Helical minibinder design against a Chryseobacterium DUF4376 domain-containing protein

A phenylalanine on a strand, surrounded by acidic side chains, marked this site on the DUF4376 domain-containing protein from the Chryseobacterium group. Helices and loops supplied the rest of the surface, and the binder was a 68-residue minibinder with two helices. Nothing here was measured: the structures were modelled, and the effect of each swap was inferred from those models.

Target sequence: MSNFALEIFDDESPKCRFYTVKLDGEELSETDKFFEKHYETDRLKPYVQQLSVFISDTIGTKRGAINDFFREERKAQALPPPAKIEIEEVDFGEDFPLRLYCMRLSSSCVILFNGGEKTSWAAQDGETKVAFREANHYADKIQMALNNGDIKLCAKKREILDTTTEKPYTELF

Starting binder: MEEEEEELEEAIEEVKREVRLWRKAYYIFSYYISKNGSSPDDQEIERELYRLYKEARALLRELLAERR

Folding the sequences together gives this model.
């Protein structure tokens, strides 16, 4: 038995569909939790806004989910990219204080997870450490479902489908 | 009975789309006015987008409760 479901986060962006995960019994998806929490923190609000534009505009509308936009984090990936990756729409800089974990399935399909603020106080043991472990758990379960043939990407590699029914996958992981 | 269940599921899906629409509009507009400066009208639009987002979420919560 699994304890999370896939949920659509943004299906209107032409270059990339975004999914998220929602834990069983919770109102908010993991990605909504990330945005709500950090948007309410005034010093972090501009960085949440930058990530939102990067996801919706750069990835979702203009460029798609090209590999250079993602940090590799074992089975999962993270946003934003390293500072050396130049983005016209936003300037993340070298010390961007947030990480949003995710899984890139294709240039047209990304699953967003949760994330956190990087802090030196906790020596990497705060929000990002927990979010990193959870993201890798989600990515592992999703990859296993892909490998086992429970789910697949559609022909355009944009939509996650139940392999048997070829409709959106609705089961808990 | 079956028609009512179909209508509820259709309403749930429509409201999910509204939540996504208003969330996206809210965050993008907020970024726009943070970069370009904001007028009182801009600030009112931002507040209205946030209100619409929260209202859609509240409605979705109510519809999901009815499913059970």

The binder's first helix ran from the target's Phe9 and its acidic neighbours to the target's Tyr39, Gln49 and Val53. The second helix reached the target's Glu27 and Glu36. Each variant was compared with the template, the best design up to that point. Residues below belong to the binder unless assigned to the target.

Variant 1. Glutamine went in place of Arg23, a first-helix residue that had lain against the target's Phe9, hydrogen-bonded to its backbone and formed a salt bridge with the target's Asp32. Introducing glutamine was predicted to leave binding intact, and the template stayed. Gln23 only grazed the target's Phe35. The binder shifted, with Arg20 leaving the target's Asp11 and joining Lys16 at the target's Glu7, which may have offset the loss.

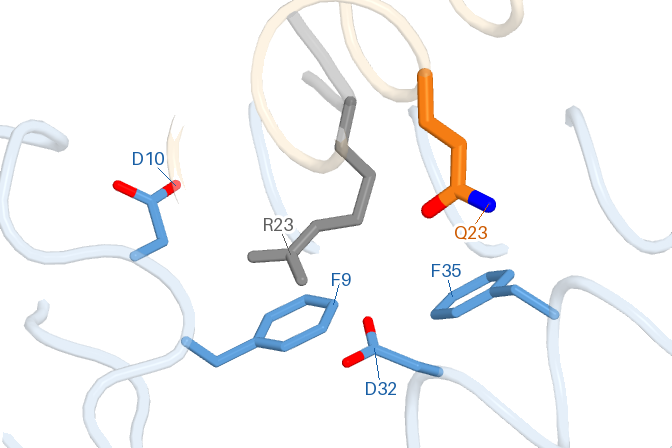
Glutamine in place of Arg23 near the target's Phe9, Asp10, Asp32 and Phe35, with the old side chain gray, the new one orange and the target's residues blue. In every panel, a dashed line is a polar contact in that particular model; the text counts only contacts that most of the models share.

Variant 2. Aspartate went in place of Ser34, which had hydrogen-bonded from the first helix to the target's Gln49. The result was likely a better binder and became the template. Asp34 kept that bond and added a salt bridge to the target's Lys45, while Ile28 settled against the target's Val53. An acid probably suited this spot because it met a positive charge on an otherwise largely acidic site.

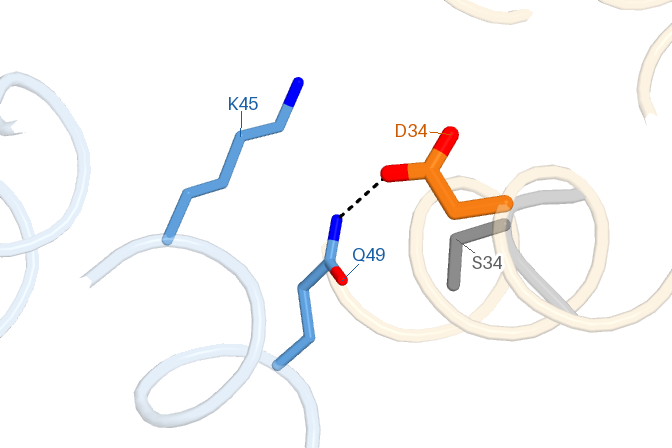
Aspartate in place of Ser34, with the target's Lys45 and Gln49.

Variant 3. Histidine went in place of Leu21, a first-helix residue with no lasting target contact. Taken alone, this swap was expected to tighten binding, and it was carried forward. His21 hydrogen-bonded to Glu12 in a target loop. The polar ring probably gave that carboxylate a partner that leucine could not provide.

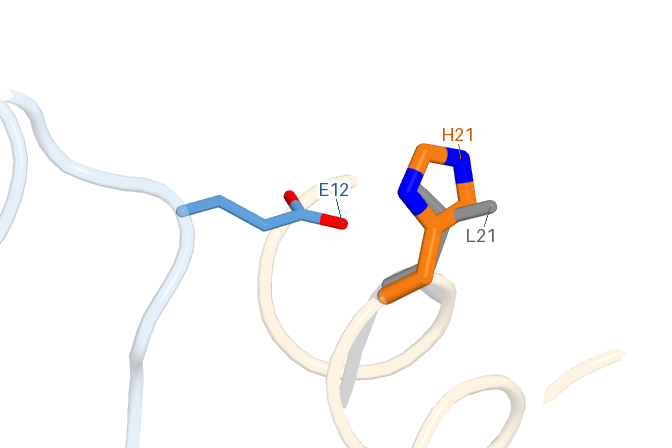
Histidine in place of Leu21, with the target's Glu12.

Variant 4. The first helix took tyrosine in place of Arg20 and glutamate in place of Lys35. Arg20 had rested on the target's Ile8 and Phe9 and paired with its Asp11, whereas Lys35 had only brushed the target's Glu89. Together the swaps were predicted to reduce affinity sharply, and both were dropped. The model could not place the binder reliably, so no new contacts could be read. Losing positive charge near target acids was a plausible cause, but neither swap could be singled out.

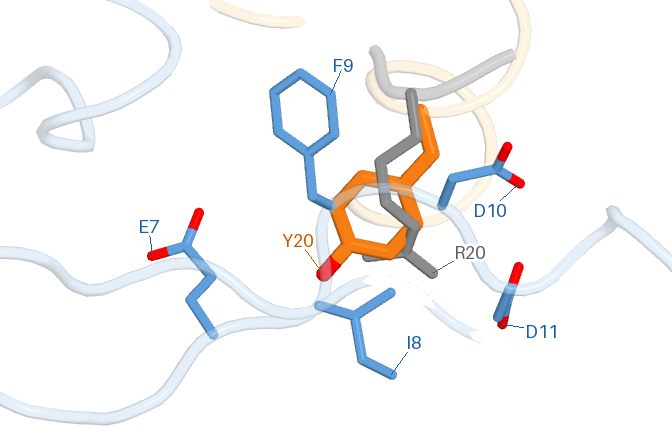
Tyrosine in place of Arg20, with the target's Glu7 through Asp11.

Variant 5. The second helix took tryptophan in place of Tyr53, which had hydrogen-bonded to the target's Glu36, and arginine in place of Leu64, which had no regular partner. Predicted binding strength grew greatly, and both swaps entered the template. Trp53 lay against the target's Glu36, and Arg64 formed a salt bridge with the target's Glu7 despite the like charge of its Lys22 nearby. Ser30 lost hydrogen bonds, and Arg57 let go of the target's Glu27. The broader ring, the new charge pair or both may have outweighed those losses.

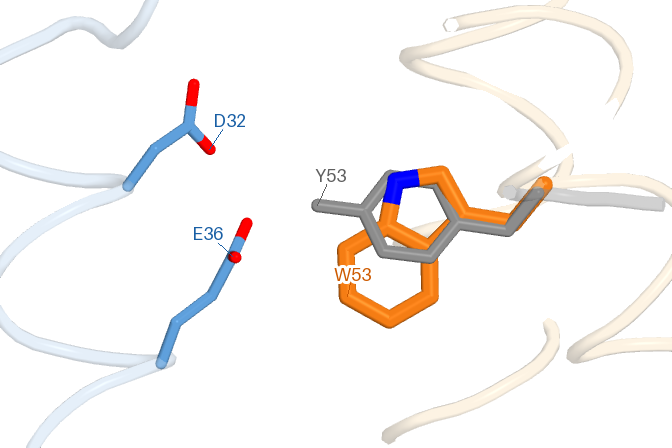
Tryptophan in place of Tyr53, with the target's Asp32 and Glu36.

Variant 6. Tyrosine in place of Arg20 was combined with glutamine in place of Arg64. The arginines had paired with the target's Asp11 and Glu7, respectively. Against the template, the variant bound far more weakly in the model and was set aside. Tyr20 still covered the target's Ile8 and Phe9, but both salt bridges were gone and Gln64 found no steady partner. This suggested, as variant 4 had, that charge mattered at position 20, although the tyrosine was never tested alone.

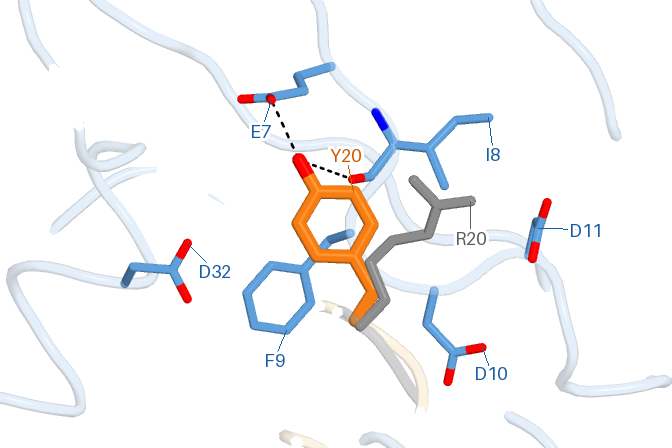
Tyrosine in place of Arg20, with the target's Glu7 through Asp11 and Asp32.

Variant 7. Arginine went in place of Ser38, which sat in the loop between the helices without a target partner. Introducing it was expected to leave binding unchanged, and it was not kept. Arg38 found no partner either, suggesting that positive charge needed an acid within reach to help.

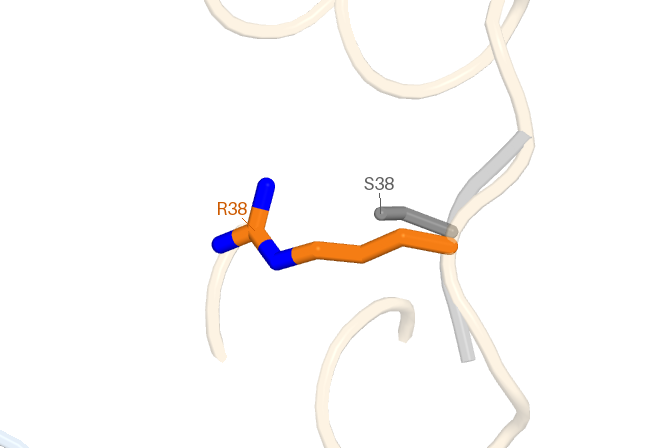
Arginine in place of Ser38, with no target residue near enough to show.

Variant 8. The first helix took alanine in place of Glu10 and phenylalanine in place of Tyr26. Glu10 had made no regular contact, while Tyr26 had both leaned on and hydrogen-bonded to the target's Tyr39. The variant was likely on par with the template, which stayed. Ala10 remained clear of the target and Phe26 kept the ring contact, though Lys24 came off the target's Ser56. The hydroxyl at position 26 therefore appeared dispensable.

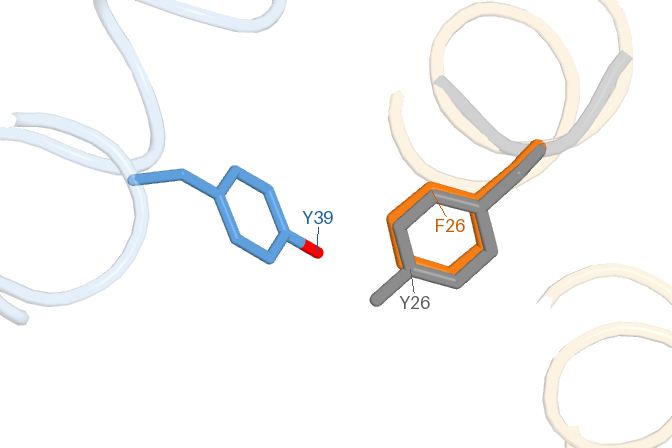
Phenylalanine in place of Tyr26, with the target's Tyr39.

Variant 9. Glutamate went in place of Pro40, at the start of the second helix and out of steady contact with the target. On its own, the swap was predicted to give binding as tight as the template's, and it was left out. Glu40 engaged nothing on the target, which probably explained the tolerance.

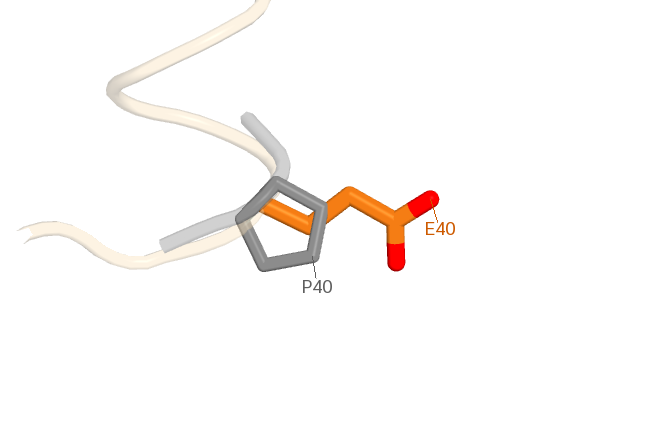
Glutamate in place of Pro40, with no target residue in range.

Variant 10. Glutamate in place of Lys24 came with glutamine in place of Arg61. Lys24 had formed salt bridges with the target's Asp10 and Glu12 and touched its Ser56, and Arg61 had paired with the target's Glu27. The combination was predicted to reduce affinity and was discarded. Glu24 faced the like charge of the target's Asp10, and Gln61 merely rested on its Glu27. New salt bridges, from Lys16 to the target's Glu7 and from Arg64 to its Glu27, apparently fell short of compensating. Either swap could have been responsible.

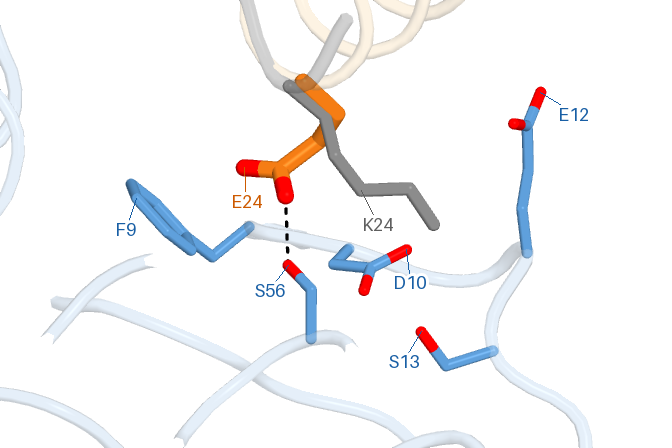
Glutamate in place of Lys24, with the target's Phe9, Asp10, Glu12, Ser13 and Ser56.

Variant 11. Alanine went in place of Phe29, a first-helix residue with no sustained target contact. Computed binding strength persisted, and the template was retained. Ala29 also stayed off the target, so the ring seemed unnecessary at the interface. Neighbouring Ser30 regained hydrogen bonds to the target's Tyr39 and Gln49 without evident benefit.

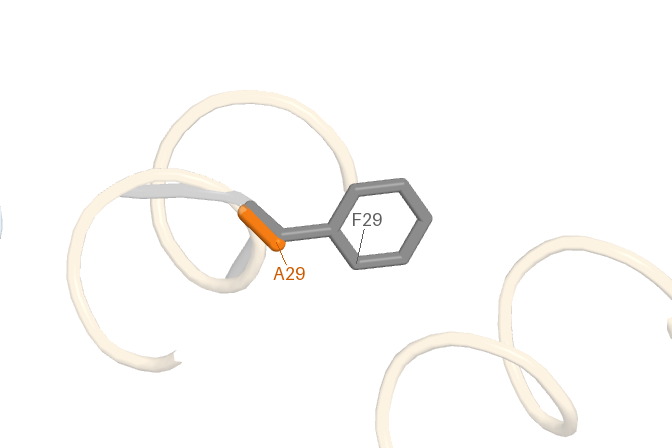
Alanine in place of Phe29, with no target residue close by.

Variant 12. Methionine went in place of Lys54, which had formed a salt bridge from the second helix to the target's Glu36. Variant and template were predicted to bind about the same, so lysine stayed. Met54 lost the contact, perhaps at little cost because Trp53 and Arg57 still engaged that glutamate.

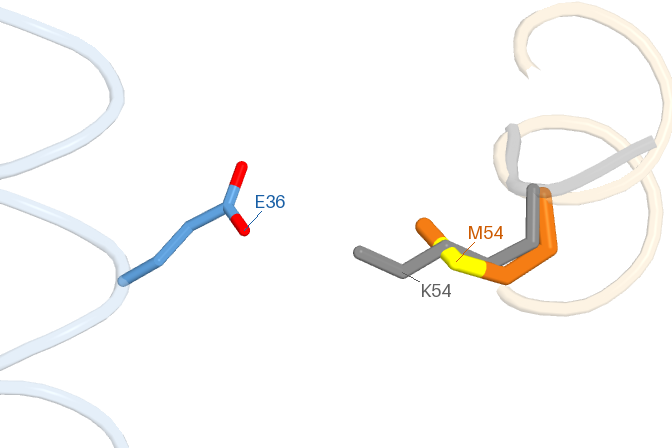
Methionine in place of Lys54, with the target's Glu36.

Variant 13. Alanine went in place of Glu62, a second-helix residue lacking a target partner. Introducing it left modelled binding intact, and it was not adopted. Ala62 had no partner either, so removing an acid outside the interface seemed to matter little.

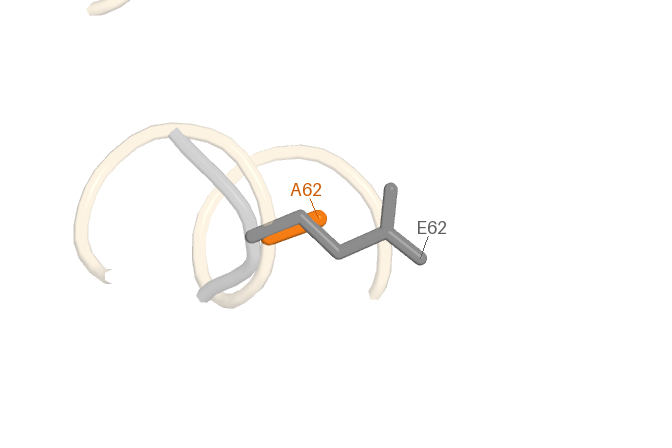
Alanine in place of Glu62, with no target residue near enough to draw.

Variant 14. Glutamate went in place of Arg23, which in the template still held the target's Phe9 and Asp32. This was likely a much poorer binder and was rejected. Glu23 only skimmed the target's Phe35, and the binder shifted, with Lys16 and Arg20 turning to the target's Glu7. Glutamine had caused a similar rearrangement at no clear cost, albeit in an earlier template. The likelier problem was thus a negative charge near the target's Asp32 and neighbouring acids, more than the lost salt bridge.

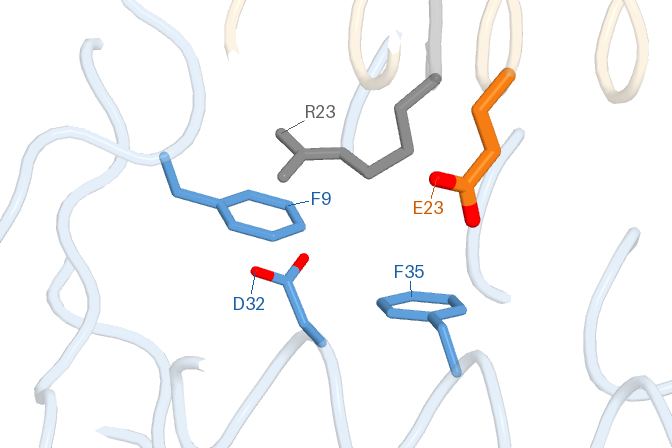
Glutamate in place of Arg23, with the target's Phe9, Asp32 and Phe35.

Variant 15. Methionine went in place of Glu46, a second-helix residue at the fringe of the target's Tyr39. By itself, it was expected to bind as tightly as the template, which stood. Met46 was just as marginal, probably too distant for its hydrophobic side chain to help. Ser30 gained a hydrogen bond to the target's Gln49, while Tyr27 slipped off its Ser52.

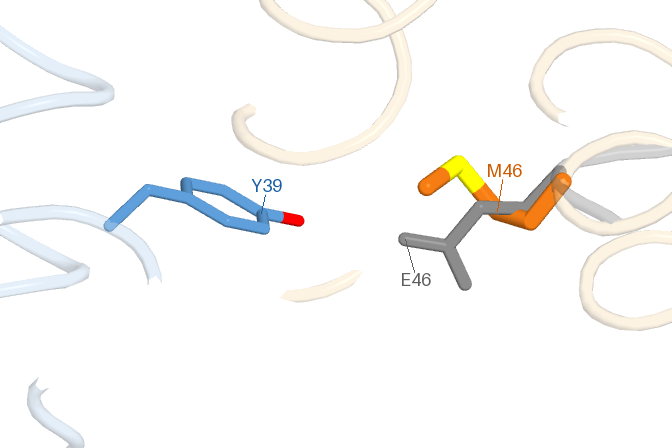
Methionine in place of Glu46, with the target's Tyr39.

Variant 16. The second helix took glutamate in place of Asp41, which had no target partner, and methionine in place of Lys54, a partner of the target's Glu36. The pair was predicted to preserve affinity and was not carried forward. Neither new residue held the target, and Tyr26 lost its hydrogen bond to the target's Tyr39. As in variants 8 and 12, that bond and the Lys54 salt bridge looked optional.

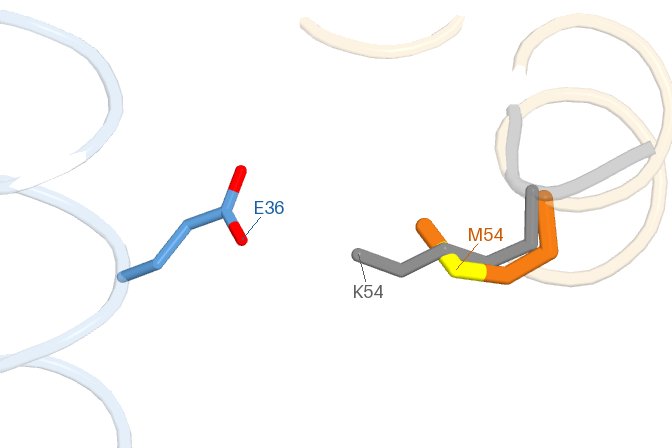
Methionine in place of Lys54, shown beside the target's Glu36.

Variant 17. Threonine went in place of Ser39 in the loop, and lysine in place of Gln43 in the second helix. Neither original residue had a steady target contact. Predicted binding strength held level, and the template stayed. Both replacements also remained clear of the target, the probable reason that little changed.

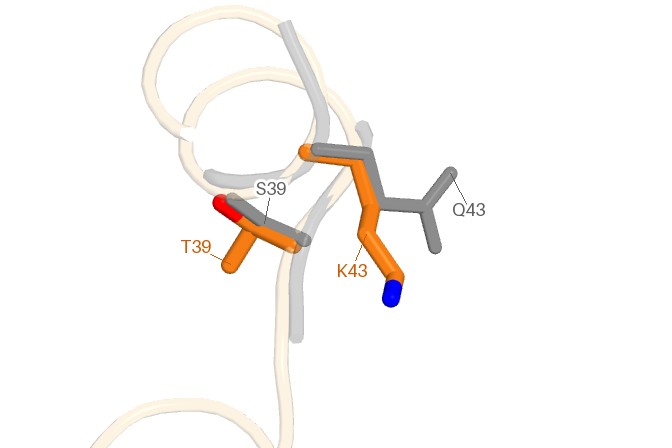
Threonine in place of Ser39 and lysine in place of Gln43, with no target residue in range.

The best design overall was variant 5, carrying His21, Asp34, Trp53 and Arg64. It was predicted to bind far better than the starting design, with a confidently modelled interface.

Final binder: MEEEEEELEEAIEEVKREVRHWRKAYYIFSYYIDKNGSSPDDQEIERELYRLWKEARALLRELRAERR

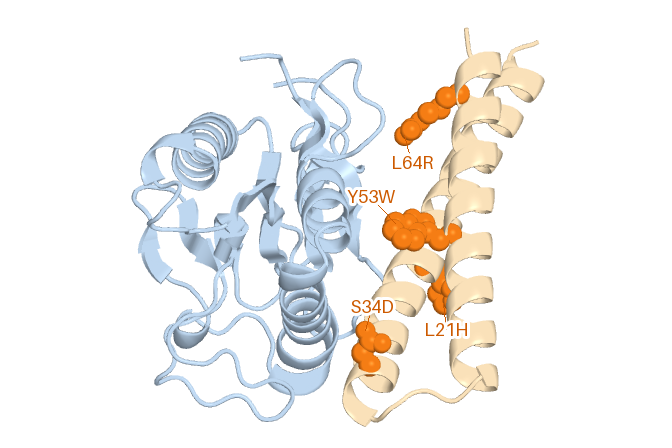
The whole final complex, with the target pale blue, the binder pale orange and the side chains that differ from the start as orange spheres.

The predictions favored positive charges placed directly against the target's acids: Arg20 at its Asp11, Arg23 at its Asp32, Lys24 at its Asp10 and Glu12, Arg61 at its Glu27, and Arg64 at its Glu7. Of these, only position 23 was tested alone, and it tolerated a neutral amide. Histidine at 21 and aspartate at 34 each improved predicted binding individually. The final model retained the hydrogen bond from Asp34 to the target's Gln49 but not the salt bridge to its Lys45, leaving the reason for that gain uncertain. Tryptophan at 53, against the target's Glu36, was favored in combination with Arg64.

Along the target's helices, Tyr26, Tyr27, Ile28 and Tyr31 supplied aromatic and hydrophobic packing, although only position 26 was varied and phenylalanine served there too. Lys54 was replaceable, and swaps that stayed outside the interface brought no predicted gain. The models argued most clearly against an acid at 23, and also against combined swaps that removed or reversed positive charge at 20 and 35, 20 and 64, or 24 and 61.